The target is a response regulator transcription factor from a Saprospiraceae bacterium. The site is a broad, mostly helical surface, with some strand and loop, where nonpolar side chains lie among charged ones.

Target sequence: MSNIRILIIEDEIIIAEDIAAMLTNLGYDVLEIIGHSQKAIDFLSENNPDLVLCDINIKGPNDGIQVVEFINNKKKIPFIYLTSLSDKDTLDRAKKTLPYGYIIKPFDEKDLLSAIEMALYKFHQEMEYYEITKAKLDSLITNSPLTDSEFEIVLLMIKGYNNEQIGKKLFISVNTVKYHIKKILDKFDALHRGDIMQKILLQWMGN

The starting design is a three-helix minibinder of 67 residues: MSEEEKIMIFMYFVLRGMFANADEDDDGEEDKKELKKLIKLAKKEVKKFKGSKFYKAFLIELEIIEQ

Predicted complex (target, then binder):
């Protein structure tokens, strides 16, 4: 079994070297350390790491969030943000990119290992949710089961996509997405999207 | 990974989806109420996982969602 290959995007060289040493001690391969956003994008255009550790604040015309946007649009690679608890506006931007985890500075090897294992599980589980989740979702409704299109929309909602992003993923208009969400709400006997998410959470937590 | 730890991670997916929903429609007040309910539930459930190696990572996720 080959090792997990990790890209480090961090402009503070001492932090980047510490991360690389910790990852090597844990049995991971460090593909590269890159401290500049455009260089990271260029590297990702030609390489497919298994996971990306990305500082939100890096040097260059773009920040780490724009590197992640490249990943989300062009690749299928799990990523974890390295951050100190920064201001709310930066964190709100980061949340919308739907990261597979966060590591808060300062951290140790256990923090890296746990975050990476969790991120890889999330990434692989995301590929398997379709079958298991539909059966569980249909158990929450009494009338017609979800159509395949409705199920796909619910999965995207759970993943945190907004209506425009759902429309882009499914090649349908925002108005068509809104129509489907209204039908989904009716099937769950729900007034708001949050009611659906609460029902899902309560059932899968055994309440 | 234990079944309990998988449930913790699924709770993360649901909470993340709730944040996106809160940004999505004109009923922001209703979405914030639903998010508060789910955060309260998550805080209760996370205490069951104090022995998990993922405990600190889940607390970080919850803290970020709350801000």
């Amino acid at each position: 079994m080959s090792n997990i290959r990790i890209l480090i995007i961090e402009d503070e060289i001492i932090i980047a070297e510490d991360i690389a040493a910790m990852l090597t001690n844990l049995g991971y391969d460090v593909l590269e350390i890159i401290g500049h956003s455009q260089k990271a994008i260029d590297f990702l255009s030609e390489n497919n790491p298994d996971l990306v550790l990305c500082d939100i604040n890096i040097k260059g015309p773009n920040d780490g969030i724009q590197v992640v946007e490249f990943i989300n649009n062009k690749k299928k690679i799990p990523f974890i943000y390295l951050t100190s608890l920064s201001d709310k506006d930066t964190l709100d931007r980061a949340k919308k990119t739907l990261p597979y985890g966060y590591i808060i500075k300062p951290f140790d090897e256990k923090d890296l290992l746990s975050a990476i294992e969790m991120a890889l599980y999330k990434f692989h589980q995301e590929m398997e949710y379709y079958e298991i989740t539909k059966a569980k979702l249909d158990s929450l409704i009494t009338n017609s089961p979800l159509t395949d299109s409705e199920f796909e929309i619910v999965l995207l909602m759970i993943k945190g996509y907004n209506n425009e992003q759902i429309g882009k993923k499914l090649f349908i208009s925002v108005n068509t997405v809104k129509y489907h969400i209204k039908k989904i709400l009716d099937k769950f006997d729900a007034l708001h999207r949050g009611d659906i998410m609460q029902k899902i959470l309560l059932q899968w937590m055994g309440n | 990974m234990s079944e309990e730890e998988k449930i913790m991670i699924f709770m993360y997916f649901v909470l993340r989806g709730m944040f996106a929903n809160a940004d999505e429609d004109d009923d922001g007040e209703e979405d914030k109420k639903e998010l508060k309910k789910l955060i309260k539930l998550a805080k209760k459930e996370v205490k069951k996982f104090k022995g998990s190696k993922f405990y600190k990572a889940f607390l970080i996720e919850l803290e970020i969602i709350e801000q």

All structures and outcomes here come from computational prediction, and binding was never measured. Each variant is compared with the template, the best design up to that point. Residues numbered up to 67 are the binder's, and all higher numbers are the target's.

We begin in the binder's first helix with K6P, F19L and E24Q. In the template, Lys6 lies against the target's Tyr121, Phe19 against Lys95, and Glu24 against Asn162. The modelled interaction gets weaker, and the binder cannot be placed reliably enough to read its contacts. Proline is a reasonable suspect because it cannot donate a helical backbone hydrogen bond, but the three substitutions are not separated.

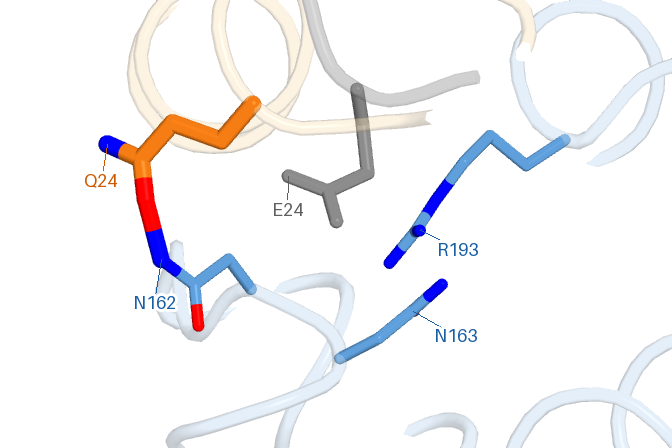
The E24Q substitution near Asn162, Asn163 and Arg193, with the old side chain in gray, the new one in orange and target residues in blue. In every panel, a dashed line is a polar contact in that particular model; a bond that most other predictions lack is treated as absent in the text.

The next variant combines K37L, E45V and E61V. Lys37 only grazes the target's Gln198, Glu45 rests on Met205, and Glu61 touches Met118 while forming a salt bridge with Lys122. Predicted affinity is far lower, again with no dependable binding geometry. Valine branches close to the backbone and suits helices poorly, so introducing two may unsettle the binder.

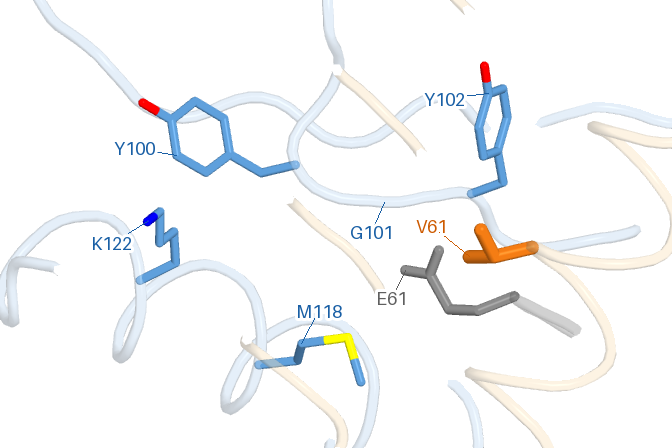
E61V with the target's Tyr100, Gly101, Tyr102, Met118 and Lys122.

F10Q is a single substitution, at a phenylalanine that leans on the target's Trp204. Predicted affinity is essentially unchanged. Gln10 reaches the same tryptophan, which suggests that this contact does not need an aromatic ring.

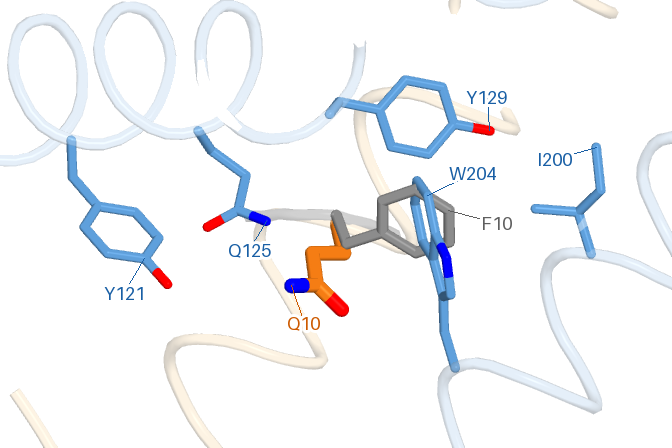
F10Q with the target's Tyr121, Gln125, Tyr129, Ile200 and Trp204.

Now take V14F with F19Y. Val14 sits against the target's Met197 and Leu201, and Phe19 against Lys95. The variant is predicted to bind about as well as the template. Phe14 touches Ile158 and Leu201, Tyr19 finds no consistent partner, and the binder's Asp25 gains a salt bridge with Lys178. Gains and losses may cancel.

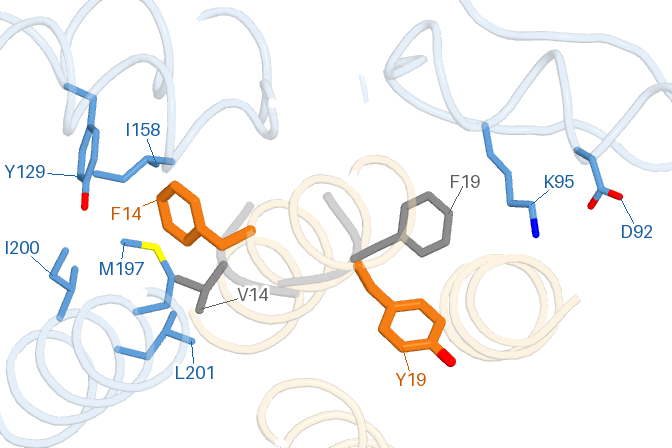
V14F and F19Y with the target's Asp92, Lys95, Ile158, Met197 and Leu201.

I9V, F13Q and K56E come together. Ile9 spans the target's Met118, Tyr121 and Lys122, Phe13 also contacts Lys122, and Lys56 forms a salt bridge with Asp111. The modelled interaction gets weaker. Val9 keeps the same partners, but Gln13 merely brushes Lys122, Glu126 and Ile158, and Glu56 has no lasting contact. Reversing the charge opposite Asp111 is a plausible cause, as is the looser fit at position 13.

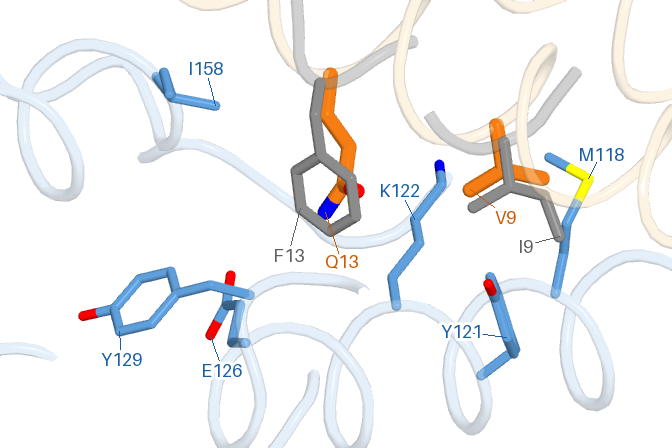
I9V and F13Q with the target's Met118, Tyr121, Lys122, Glu126 and Ile158.

Consider K37Q, K53Y and I64D. Lys37 is at the fringe of the target's Gln198, while Lys53 pairs with Glu117 and hydrogen-bonds through its backbone to Ser114. Ile64 nestles against Lys95 and Tyr102, with a backbone hydrogen bond to the lysine. This variant is predicted to bind much worse, and its placement is uncertain. Removing a salt bridge and putting a charge into a nonpolar contact could both contribute.

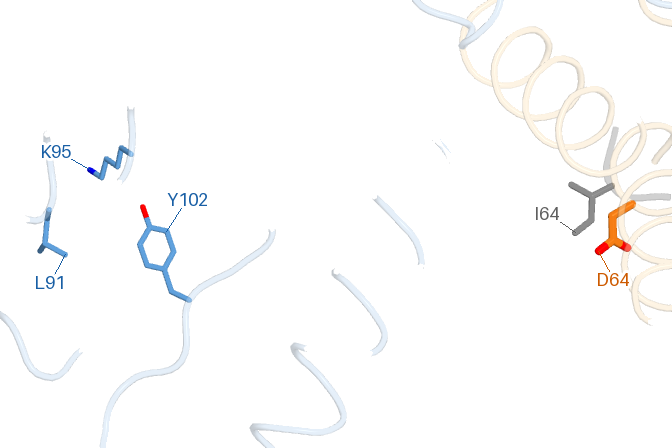
I64D with the target's Leu91, Lys95 and Tyr102.

Another variant introduces three leucines: G17L, F54L and I64L. Gly17 lies just within reach of the target's Met157, Ile158 and Gly160. Phe54 covers Ser114, Glu117 and Met118, and Ile64 meets Lys95 and Tyr102. Predicted affinity is much lower, and no trustworthy arrangement emerges. A glycine this near the target may leave no room for a side chain, although the other two substitutions also change the shape of the contact surface.

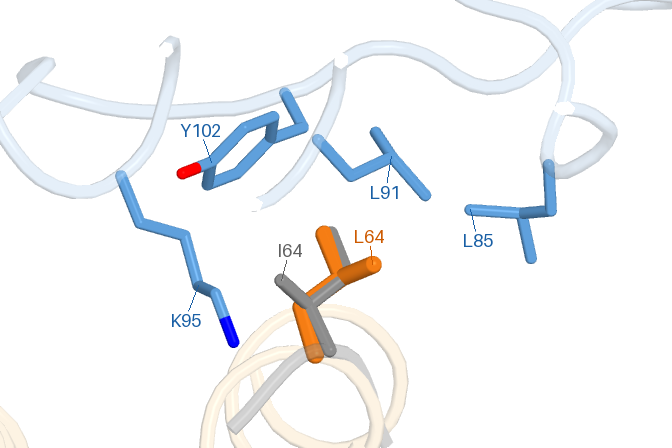
I64L with the target's Leu85, Leu91, Lys95 and Tyr102.

F10Q returns, now with L15F. Phe10 touches the target's Trp204, whereas Leu15 has no regular partner. The modelled interaction gets weaker. Gln10 keeps the tryptophan contact, the binder's Val14 gains one, and Phe15 reaches Leu201. Since F10Q alone is neutral, L15F or the pairing is probably responsible, though the added contacts do not explain why.

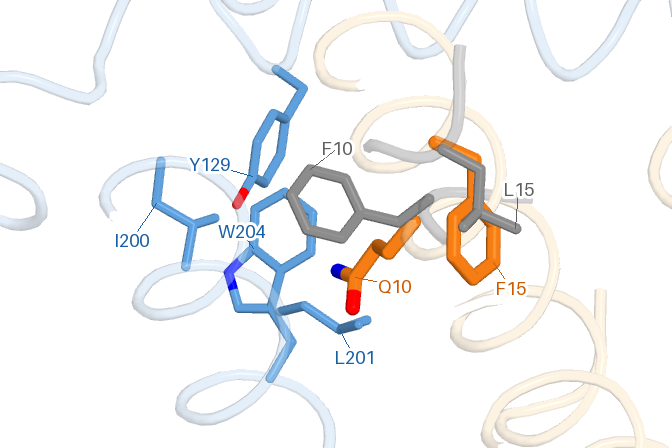
F10Q and L15F with the target's Tyr129, Ile200, Leu201 and Trp204.

Next are Y12D and E34V. Tyr12 hydrogen-bonds to the backbone of the target's Pro99 and lies along Lys122. Glu34 touches Gly194, close to the like charge of Asp195. Predicted affinity is higher, and this variant becomes the template. Asp12 forms a salt bridge with Lys122, and Val34 contacts Gly194 and Gln198. Elsewhere on the binder, Phe10 reaches Leu201 and Asp31 hydrogen-bonds to the Gly194 backbone. One substitution adds an attraction and the other removes a likely repulsion, so either or both may account for the gain.

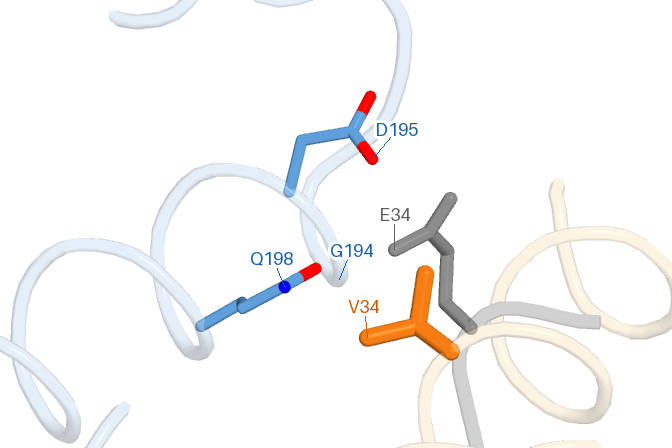
E34V with the target's Gly194, Asp195 and Gln198.

On this template we examine F13I, D27N and I64V. Phe13 now lies against the target's Glu126, Asp27 hydrogen-bonds to His192, and Ile64 contacts Leu85, Lys95 and Tyr102. The modelled interaction stays about as strong. Ile13 meets Lys122, Gln125 and Tyr130, Asn27 only skims His192, and Val64 sits among Leu91, Lys95 and Tyr102. The binder's Lys6 loses Tyr121. Contacts seem to be exchanged without net benefit, and the template stays.

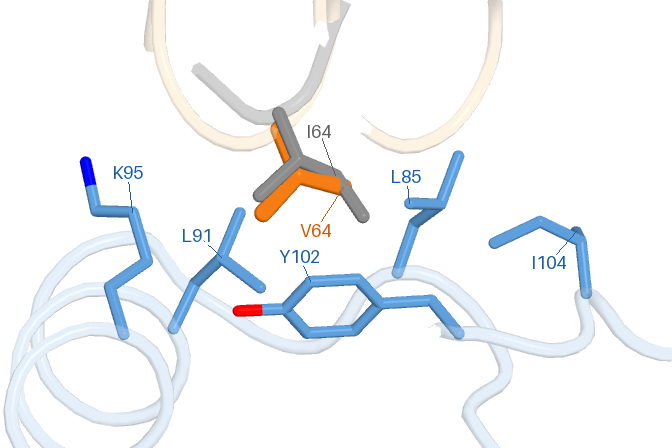
I64V with the target's Leu85, Leu91, Lys95, Tyr102 and Ile104.

F13H and A20Q alter the phenylalanine beside the target's Glu126 and an alanine resting on Leu98. The variant is predicted to bind neither better nor worse. His13 hydrogen-bonds to Tyr130 and Gln20 keeps the Leu98 contact, while the binder's Leu15 gains Leu201 and Lys6 loses Tyr121. Position 13 appears to accept a polar ring as well as a nonpolar one.

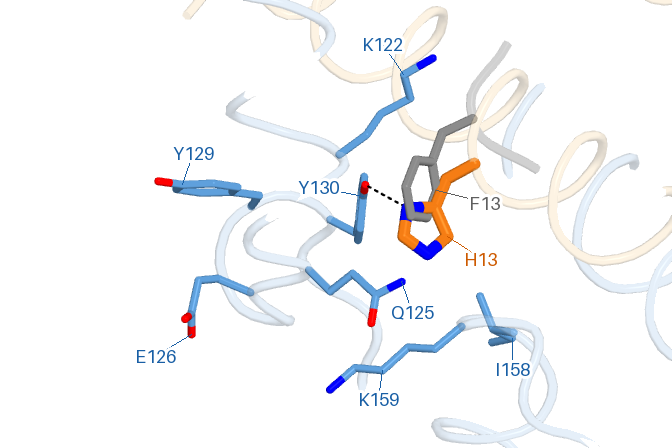
F13H with the target's Lys122, Gln125, Glu126 and Tyr130.

We turn to K6R, F19Y and E30G, where the old residues contact the target's Tyr121, Lys95 and His192, respectively. The modelled interaction gets stronger, and all three are carried forward. Arg6 lightly touches Tyr121 and Trp204, and Gly30 only grazes His192. Tyr19 lies against Lys95 and makes a backbone hydrogen bond to it, while the binder's Asp23 gains a salt bridge with the same lysine and Ile64 lets go of it. Phe54 trades Ser114 for Tyr121, and Lys56 reaches Lys110. The new grip on Lys95 may help, but F19Y brought no gain alongside V14F, so it cannot be credited alone.

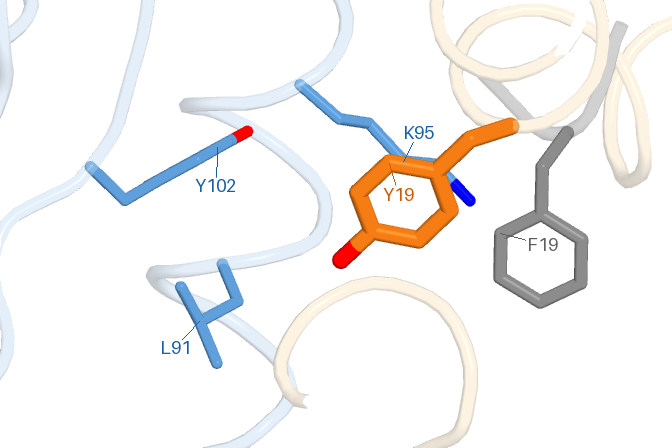
F19Y with the target's Leu91, Lys95 and Tyr102.

F13H, V14F and M18F all fall in the first helix. Phe13 contacts the target's Lys122, Gln125 and Glu126, Val14 scarcely reaches Met197, and Met18 lies over Gly194 and Met197. This variant is predicted to bind worse. His13 retains only Lys122, Phe14 spreads across Ile158, Met197 and Leu201, and Phe18 keeps the methionine's partners. The binder's Ile64 regains Lys95, but Tyr19 and Asp23 lose their polar bonds to it, and Phe10 loses Ile200. Two bulky rings one turn apart may crowd the helix out of position.

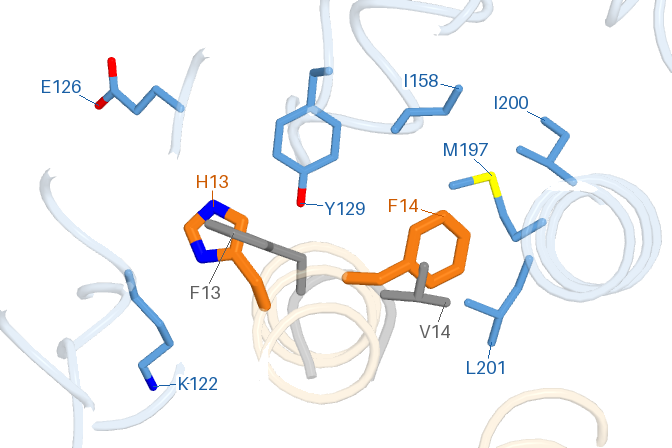
F13H and V14F with the target's Lys122, Glu126, Ile158, Met197 and Leu201.

E61N changes one residue in the third helix, where Glu61 touches the target's Tyr102 and forms a salt bridge with Lys122. Predicted affinity is higher, and the variant becomes the template. Asn61 hydrogen-bonds to the backbone of Tyr102, which lies in a strand. The binder's Asp12 already offers Lys122 a negative partner, so a second acid may be worth less than a short, neutral amide that can bond to the backbone.

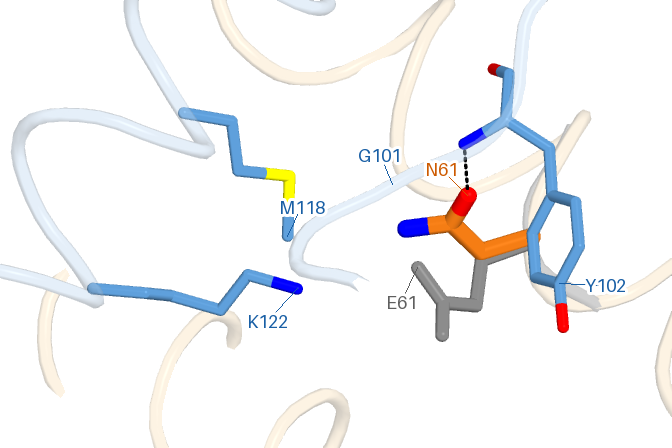
E61N with the target's Gly101, Tyr102, Met118 and Lys122.

F10K is paired with Y55F. By now Phe10 is surrounded by the target's Tyr130, Ile132, Ile158, Ile200, Leu201 and Trp204, while Tyr55 hardly touches Ser114. The modelled interaction gets much weaker. Lys10 keeps only Trp204, and Phe55 has no stable contact. Despite new contacts from the binder's Val14 and Tyr19, Met11 loses Met205, and backbone hydrogen bonds to Lys159 and Lys95 disappear. A charge in this nonpolar pocket is the likelier cause, though Y55F cannot be excluded. Glutamine was tolerated here, but it is uncharged and replaced a less enclosed ring.

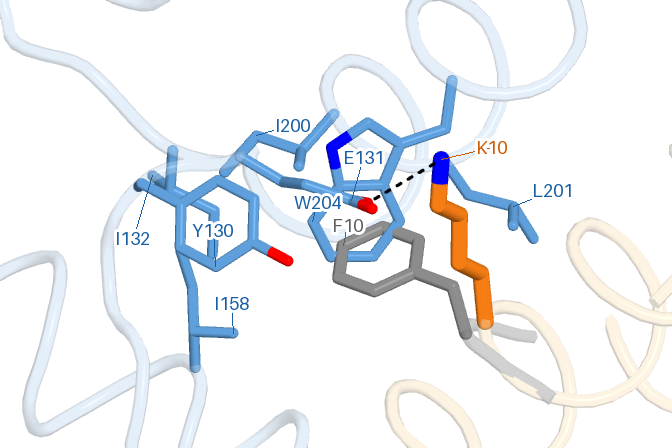
F10K with the target's Tyr130, Ile132, Ile158, Ile200, Leu201 and Trp204.

F13H and V14F appear again, this time with D23L. Phe13 contacts the target's Glu126, Ile158 and Lys159, Val14 just reaches Met197, and Asp23 pairs with Lys95. The variant is predicted to bind better and replaces the template. His13 lies against Lys122 and Met127, Phe14 fits among Ile158, Met197, Ile200 and Leu201, and Leu23 rests on Lys96. The binder's Arg6 gains a hydrogen bond to Tyr129, and Ile7 moves from Met205 to Trp204, while Ile9 loses Lys122 and Phe10 loses Ile158. Fuller nonpolar packing at position 14 is a plausible benefit, but it evidently depends on context. Unlike the earlier variant with F13H and V14F, this one has Met18, Leu23 and Asn61.

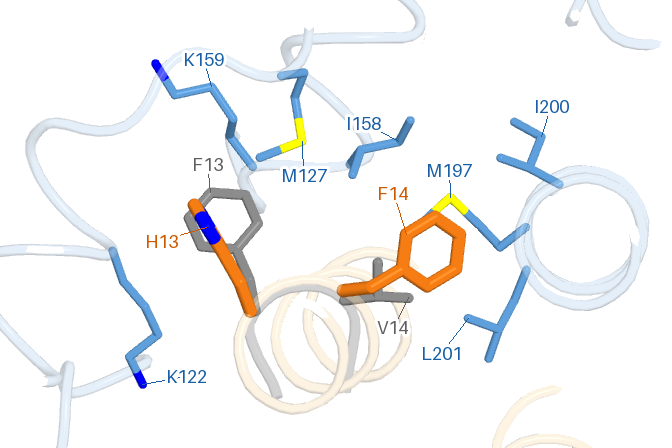
F13H and V14F with the target's Lys122, Met127, Ile158, Met197, Ile200 and Leu201.

This is the best design overall, with a confidently modelled interface and a predicted affinity far higher than at the start. It carries K6R, Y12D, F13H, V14F, F19Y, D23L, E30G, E34V and E61N.

Final sequence: MSEEERIMIFMDHFLRGMYANALEDDDGEGDKKVLKKLIKLAKKEVKKFKGSKFYKAFLINLEIIEQ

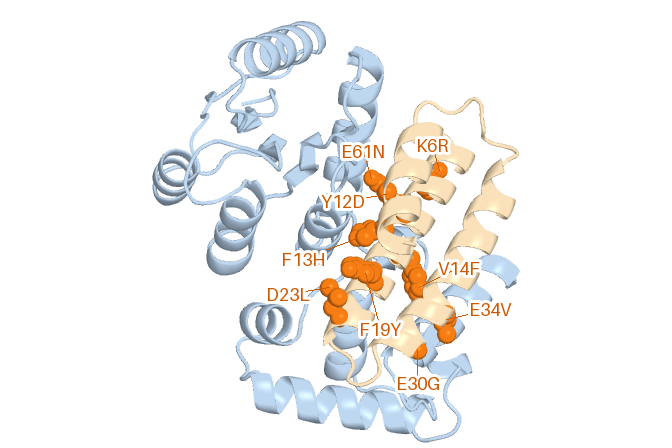
The final complex, with the target in pale blue, the binder in pale orange and side chains that differ from the start as orange spheres.

The predictions favor a binder whose first helix covers the target's nonpolar patch around Ile158, Met197, Ile200, Leu201 and Trp204, using aromatic rings at positions 10 and 14 and methionines at 11 and 18. Ile9 and Phe54 cover Met118, and Ile64 fits against Leu85, Lys95 and Tyr102. Around these contacts, the models favor complementary charges: an acid at 12 for Lys122, lysines at 53 and 56 for Glu117 and Asp111, and an uncharged residue at 34 near Asp195. Arg16 and Asn61 bond to the target's backbone, and asparagine at 61 is the only gain traced to a single substitution.

The features to avoid are less certain, because each appears in combination with others. They include proline in the first helix, a charge at 10 or 64, an acid at 56, and extra bulk at 15, 17 or 18.